The binder, a nanobody, covered a largely hydrophobic surface formed by the helices and the C-terminal strand of its target, a sulfatase-modifying factor enzyme domain-containing protein from Vibrio. The sequence used may represent a single domain. All structures and effects on binding were computed, and none was measured.

Target sequence: MEHDKAWNRLSYNSAIKVCSDLDMHLVSNSEWQALVDSKVMVNNQWPLQMPYWGDGQMGLFTNGKVSPLKGNTLLNVVCVGK

Starting nanobody sequence: EVQLVESGGGLVQPGGSLRLSCAASGFTISSYSMAWFRQAPGKEREGVSGIRSSGGYTYYADSVKGRFTISSDNAKNTVYLQMNSLRPEDTAVYYCARAYIYVLADGFILLADYWGKGTLVTVSS

Co-folded model of the target and the binder:
């Protein structure tokens, strides 16, 4: 994996590109809920102070809420893949 | 039905090596991400390593990087974990899992939907 640069706090389009470069995609609403419910992000001390970009230009909030956000908003990025 | 059967665990001296195997049935491993987790006594289960179905990308917890290697043999429908330079803190039950891999800028998360029964690895002098 060739990620030697920080790619936290990206616009929506930049987040899509980061994930597509990995042959991955942004997280869906249901996948986000599963991540939140599992507590793996909390247990591994991953950044939860701000939302993540999700599929369909959704902000994925740490309480499990999902809401559309403007694409130029700078958010955390998580990618998922097969 | 999905089944994951781990083998290769045992007792080993610090600095030693073991190779774990995970035979999968009920699905083809080439279609899924696969992972290894471990659980030490009295601790929560933690992700150790993952391998993606496409591209062959691998992921390692910081505590095992450079010492452990995950690999797969699609023809045998089997996933492996080569563990070198073993330390007492590697003592745990190791579980094979079918999983999704989530990647962030400085790490990854493994979420499993199916688990094996586990194989015990003990690292002790």
């Amino acid at each position: 994996m060739e990620h030697d640069k920080a790619w936290n706090r990206l616009s929506y389009n930049s987040a899509i590109k980061v994930c597509s470069d990995l042959d991955m995609h942004l997280v869906s609403n249901s996948e986000w809920q599963a991540l939140v419910d599992s507590k793996v992000m909390v247990n591994n001390q991953w950044p939860l102070q701000m939302p993540y970009w999700g599929d369909g230009q959704m902000g994925l909030f740490t309480n499990g809420k999902v809401s559309p956000l403007k694409g130029n908003t700078l958010l955390n990025v998580v990618c998922v893949g097969k | 039905e999905v089944q994951l059967v781990e083998s290769g665990g045992g007792l080993v001296q610090p600095g030693g090596s073991l190779r774990l195997s995970c035979a999968a049935s009920g699905f083809t491993i080439s279609s899924y991400s696969m992972a290894w987790f471990r659980q030490a006594p009295g601790k929560e289960r933690e992700g150790v390593s993952g391998i993606r179905s496409s591209g062959g990308y691998t992921y390692y917890a910081d505590s095992v990087k450079g010492r452990f290697t995950i690999s797969s043999d699609n023809a045998k429908n089997t996933v492996y974990l080569q563990m070198n330079s073993l330390r007492p803190e590697d003592t745990a039950v190791y579980y094979c899992a079918r999983a999704y891999i989530y990647v962030l800028a400085d790490g990854f998360i493994l979420l499993a939907d199916y688990w094996g029964k586990g194989t015990l690895v003990t690292v002790s002098s």

Residues were numbered sequentially along each chain, without an antibody numbering scheme. In the starting model, CDR3 supplied most of the interface: I101 and V103 formed backbone hydrogen bonds with target G81 and C79, while Y102, L104, A105, I109 and L111 lay against hydrophobic side chains. From CDR2, R52 hydrogen-bonded to the backbone of target L22, D23 and K82. Each round tested one replacement in the working design, the best sequence up to that point.

## Round 1: V103L

With V103L engineered into CDR3, the target was predicted to find the binder an unchanged partner. Leucine lost valine's contact with target W7 but kept the contact with M24 and the backbone hydrogen bond to C79, which suggested that those two mattered more. Valine was retained.

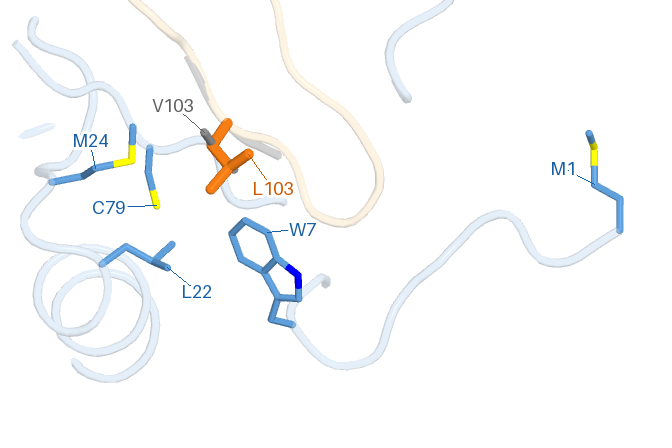
V103L near target W7, M24 and C79, with the old side chain in gray, the new one in orange and target residues in blue. Only one of the repeated predictions is pictured each time, with dashes for its possible hydrogen bonds; the text counts only contacts that most of the models share.

## Round 2: S53E

S53E, in CDR2, left the nanobody an equally good binder by prediction. Serine's hydrogen bond to the backbone of target K82 gave way to glutamate resting against that residue, and binder Y57 gained contact with target L22. No salt bridge appeared despite the complementary charges, and serine stayed.

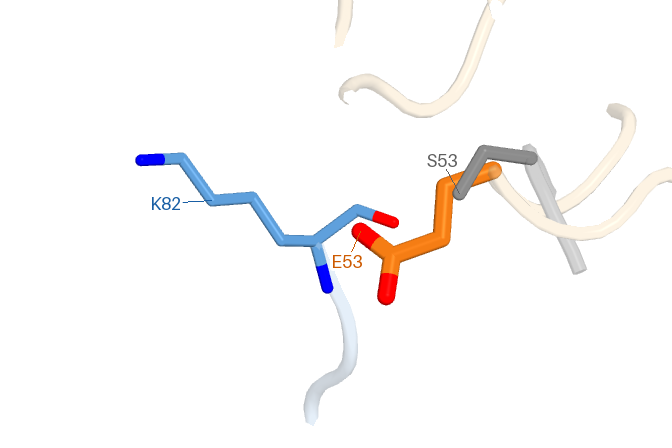
S53E beside target K82.

## Round 3: S33D

The CDR1 replacement S33D severely hurt predicted binding and was discarded. Serine had only grazed target G81 and K82, yet with aspartate the binder could not be placed reliably. A carboxylate may have been unwelcome so near the target's C-terminus, although no dependable structure was available to show this.

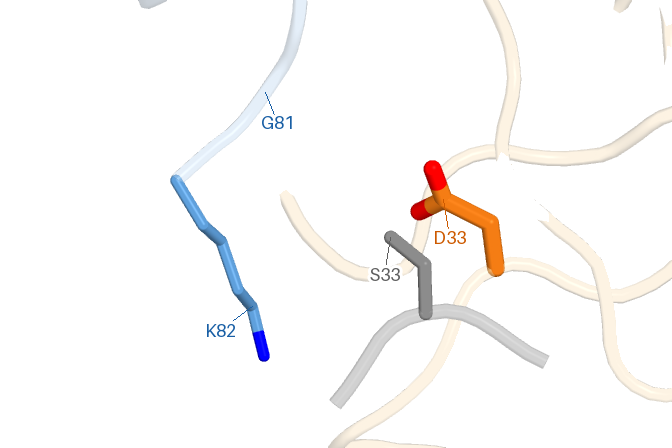
S33D near target G81 and K82.

## Round 4: I101H

Carrying I101H, the binder formed a weaker predicted interaction than the working design did. The backbone hydrogen bond to target G81 survived and binder Y100 gained contact with K82, but Y102 lost target V27 and L104 lost target Y52. The polar ring may have disturbed the seating of these CDR3 neighbours, and it was not kept.

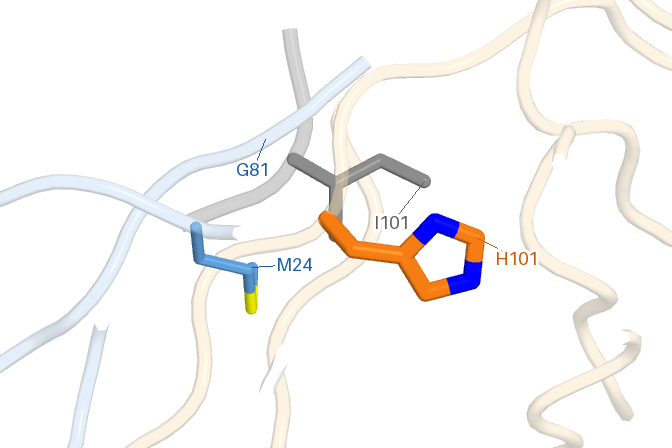
I101H with target M24 and G81.

## Round 5: L104F

The L104F variant was expected to bind more strongly than the working design. Phenylalanine kept leucine's contacts with target W46, Y52 and V78 and also reached M41, probably filling this aromatic-rich site more completely. Binder Y102 gained a hydrogen bond to the backbone of target E31, and L111 met target S38. This variant became the working design.

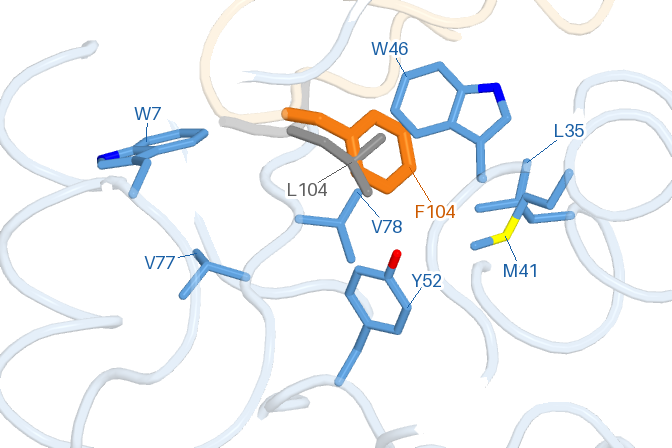
L104F among target M41, W46, Y52 and V78.

## Round 6: F104P

Once F104P was introduced, the binder became a looser partner in the prediction. Proline touched target W7 and W46 but gave up M41, Y52 and V78, and binder I109 lost target L35. New hydrogen bonds from binder S33 and I101 to target G81 did not compensate. The small ring presumably left the site underfilled, and phenylalanine remained.

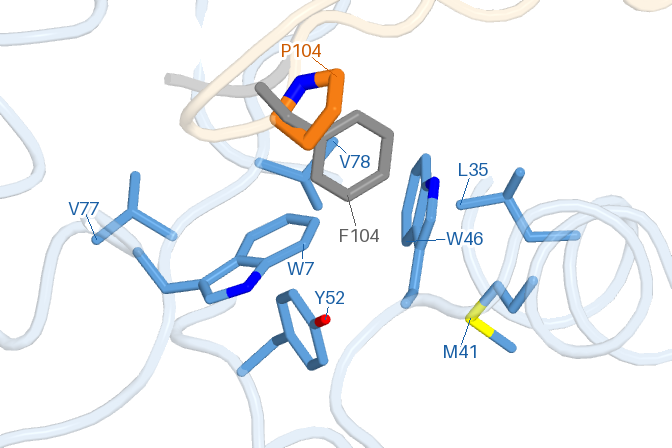
F104P with target W7, M41, W46, Y52 and V78.

## Round 7: F108L

F108L left the nanobody a weaker predicted binder and was dropped. This CDR3 phenylalanine had only brushed target W46, and leucine made no stable contact. Although binder S33 and I101 gained interactions, F104, A105 and I109 lost target V78, W7 and L35, respectively. F108 may therefore have acted by supporting the loop's shape.

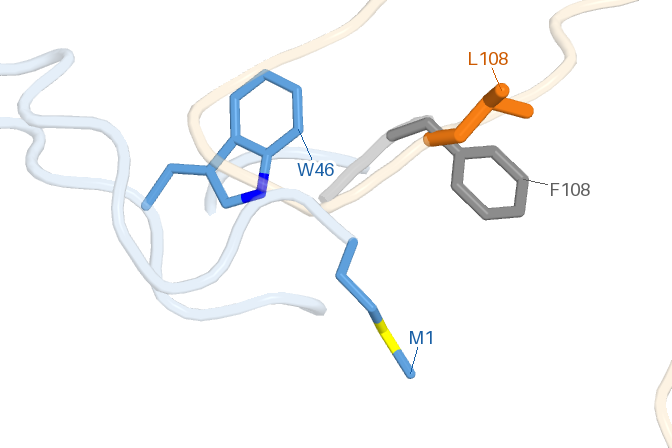
F108L near target M1 and W46.

## Round 8: Y100K

Y100K, in CDR3, helped predicted binding. Tyrosine had made no persistent contact, whereas lysine lay along target E31 and formed a salt bridge with it. Binder D106 also gained a hydrogen bond to target H3, while S53 lost its bond to K82. The new charge pair was the likeliest source of the gain, and the replacement joined L104F in the working design.

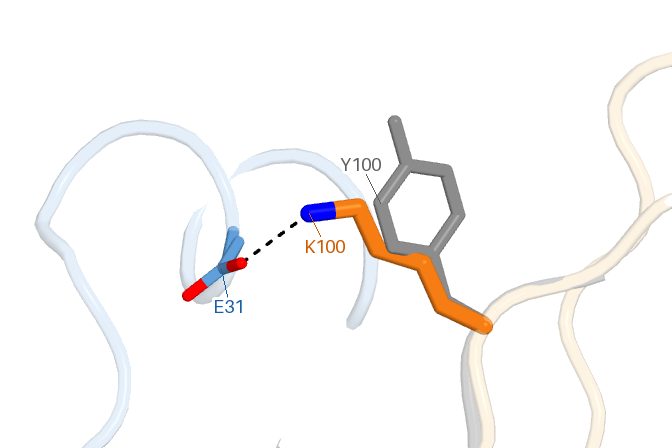
Y100K beside target E31.

## Round 9: A105G

With A105G, the modelled interaction fell below that of the working design. Alanine had sat against target W7, but glycine only skimmed K5 and W7. Binder F104 traded target M41 and V78 for P47, and D106 lost its bond to H3. Removing the methyl group probably both reduced packing and loosened CDR3, and alanine was kept.

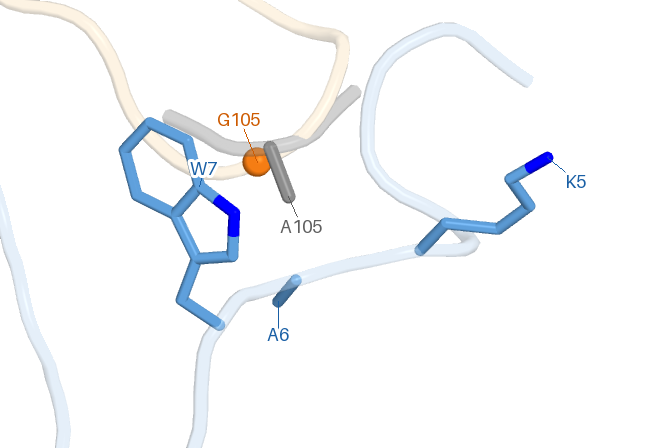
A105G near target K5, A6 and W7.

## Round 10: Y57H

The CDR2 variant Y57H was expected to bind more weakly than the working design and was set aside. Tyrosine's marginal contact with target L22 disappeared, while binder S53 gained hydrogen bonds to the K82 backbone. These small changes did not readily explain the decline.

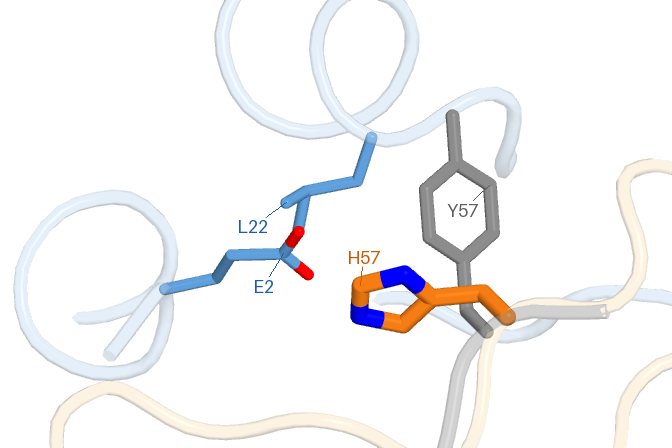
Y57H near target E2 and L22.

## Round 11: Y102L

When Y102L was built in, the target was predicted to find the binder a far looser partner. Tyrosine had spanned target V27, E31, L35, V78 and V80 and hydrogen-bonded to the E31 backbone. Leucine reached only W46 and V80, and binder F104, D106 and I109 also lost contacts. Hydrophobicity alone appeared insufficient without tyrosine's broad ring and hydroxyl, so the replacement was rejected.

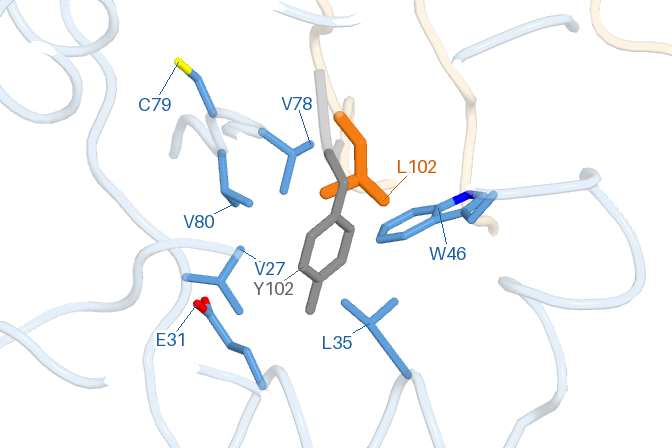
Y102L among target V27, E31, L35, W46, V78 and V80.

## Round 12: Y59D

Y59D, in CDR2, made the nanobody a much weaker binder by prediction and was not adopted. Tyrosine had lightly touched target M24, and aspartate held no lasting contact. The binder shifted on the target, gaining contacts through S33 and I101 but losing the K100 salt bridge, the R52 bond to target D23 and the Y102 contact with target V27. Y59 may have helped set the binding orientation.

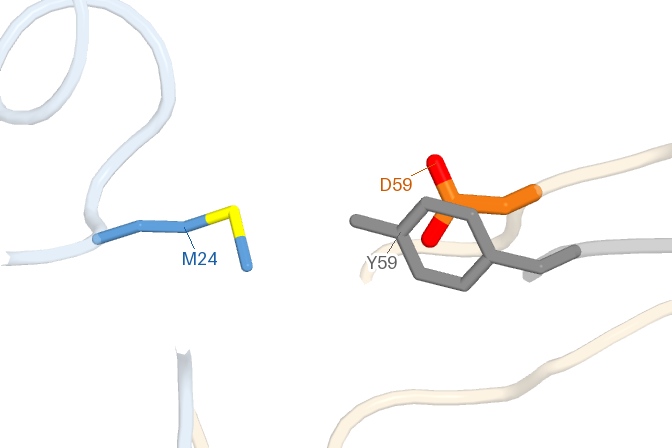
Y59D near target M24.

## Round 13: Y102K

Y102K greatly harmed predicted binding, and tyrosine stayed. No trustworthy arrangement of the complex emerged. Lysine lacked the ring that had covered target V27, L35, V78 and V80, and its charge probably suited this nonpolar patch poorly, even with E31 nearby.

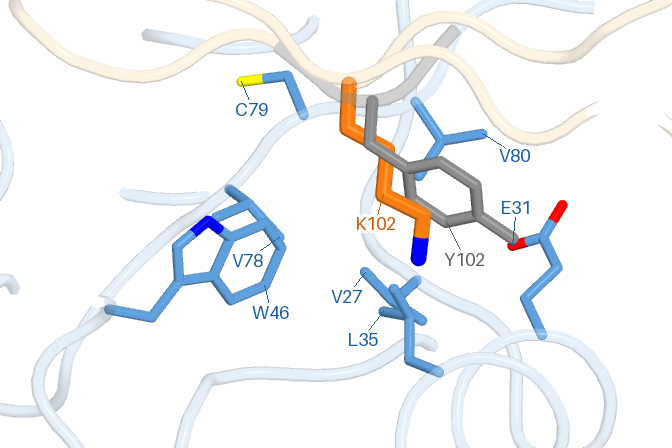
Y102K with target V27, E31, L35, V78 and V80.

## Round 14: Y102R

Bearing Y102R, the binder had a far weaker computed interaction than the working design, and it too was discarded. Its position on the target was again uncertain. Arginine's flat, hydrogen-bonding end group apparently could not substitute for tyrosine, consistent with a need for a large, uncharged ring.

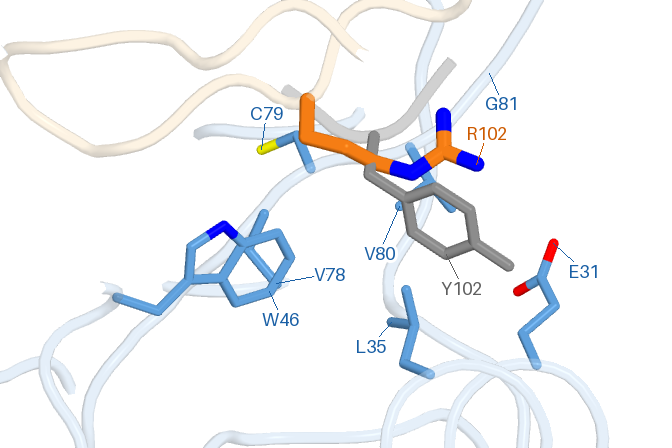
Y102R with target E31, L35, V78 and V80.

## Round 15: V103L

V103L, now tested alongside Y100K/L104F, was expected to bind on par with the working design. Both side chains contacted target M24, and the backbone bond to C79 persisted. Binder S53 regained its bond to target K82 while D106 lost its bond to H3. Either aliphatic residue seemed adequate, and valine remained.

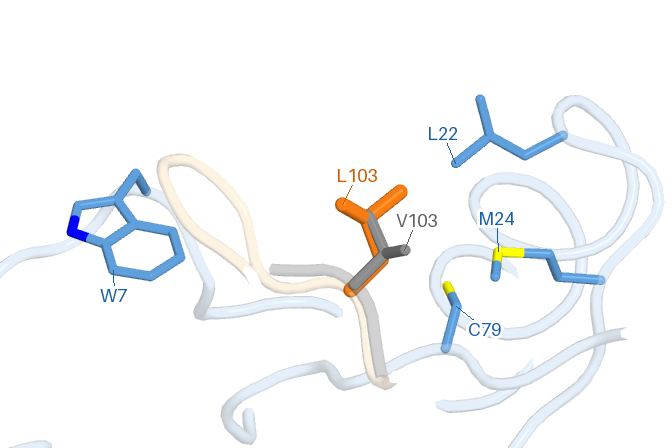
V103L near target W7, L22, M24 and C79.

## Round 16: D106E

With D106E in CDR3, the binder was an essentially unchanged partner in the prediction. Aspartate had hydrogen-bonded to target H3 and leaned on K5, whereas the longer glutamate bonded to N8 and leaned on P47. One set of contacts seemingly offset the other, and aspartate was retained.

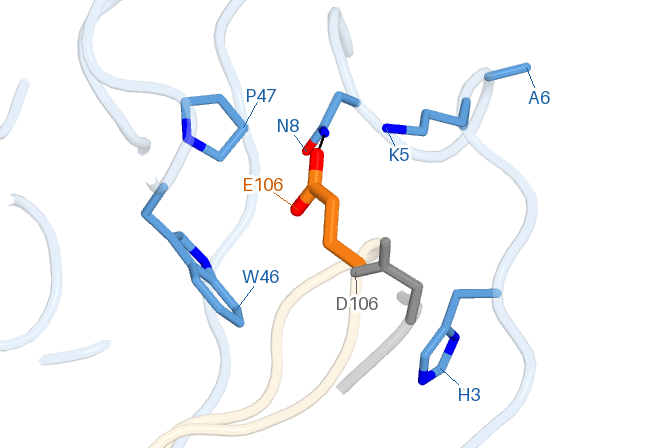
D106E among target H3, K5, N8 and P47.

## Round 17: F108L

F108L, repeated with K100 present, left the nanobody a far weaker predicted binder and was not carried forward. Leucine again found no consistent target partner. Binder F104 lost target M41 and V78, and I109 lost L35, despite gains that included a salt bridge between binder R52 and target D23. The recurring losses supported an indirect role for F108 in positioning CDR3.

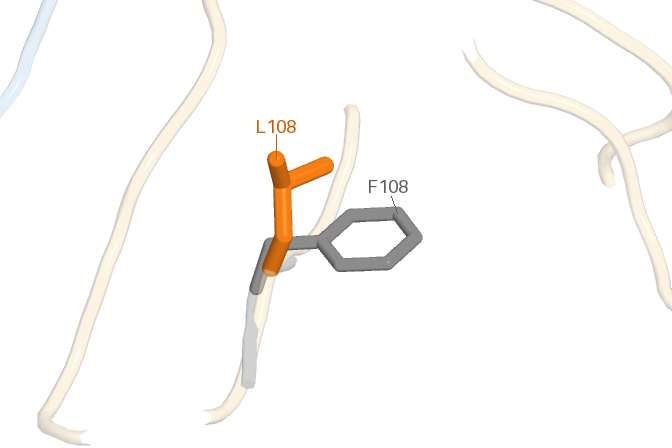
F108L, with no target residue close enough to be drawn.

## Final design and target preferences

The best design carried Y100K/L104F. It was predicted to bind far better than the starting nanobody, and its interface was modelled with confidence.

Final nanobody sequence: EVQLVESGGGLVQPGGSLRLSCAASGFTISSYSMAWFRQAPGKEREGVSGIRSSGGYTYYADSVKGRFTISSDNAKNTVYLQMNSLRPEDTAVYYCARAKIYVFADGFILLADYWGKGTLVTVSS

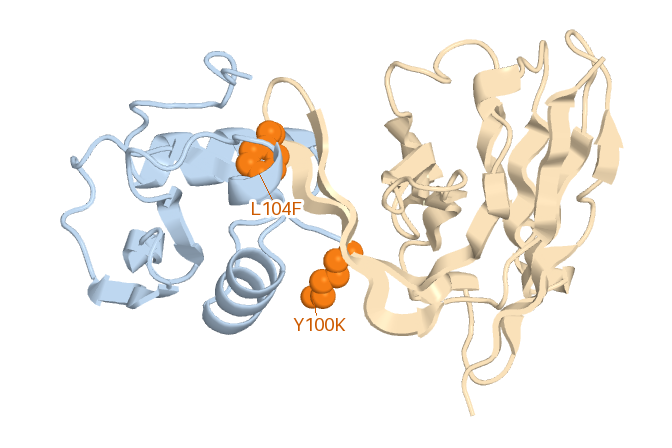
The final complex, with the target in pale blue, the binder in pale orange and the side chains that differ from the start as orange spheres.

The predictions favored a hydrophobic CDR3 with two aromatic anchors: Y102 across target V27, E31, L35, V78 and V80, and F104 among target M41, W46, Y52 and V78. They also favored lysine at binder position 100, paired with target E31, and alanine over glycine at 105, against target W7. Position 103 accepted valine or leucine while its backbone bonded to target C79, position 106 accepted either acidic residue, and position 53 accepted serine or glutamate. Binder R52, bonded to the target backbone, and I109 and L111, against the helical surface around target L35, also contributed to the modelled interface but were never varied.

The predictions disfavored leucine or a positive charge at binder position 102, proline at 104, histidine at 101 and aspartate at 33. They also argued for keeping binder Y57, Y59 and F108, whose tested replacements weakened predicted binding even though these rings made little direct contact with the target.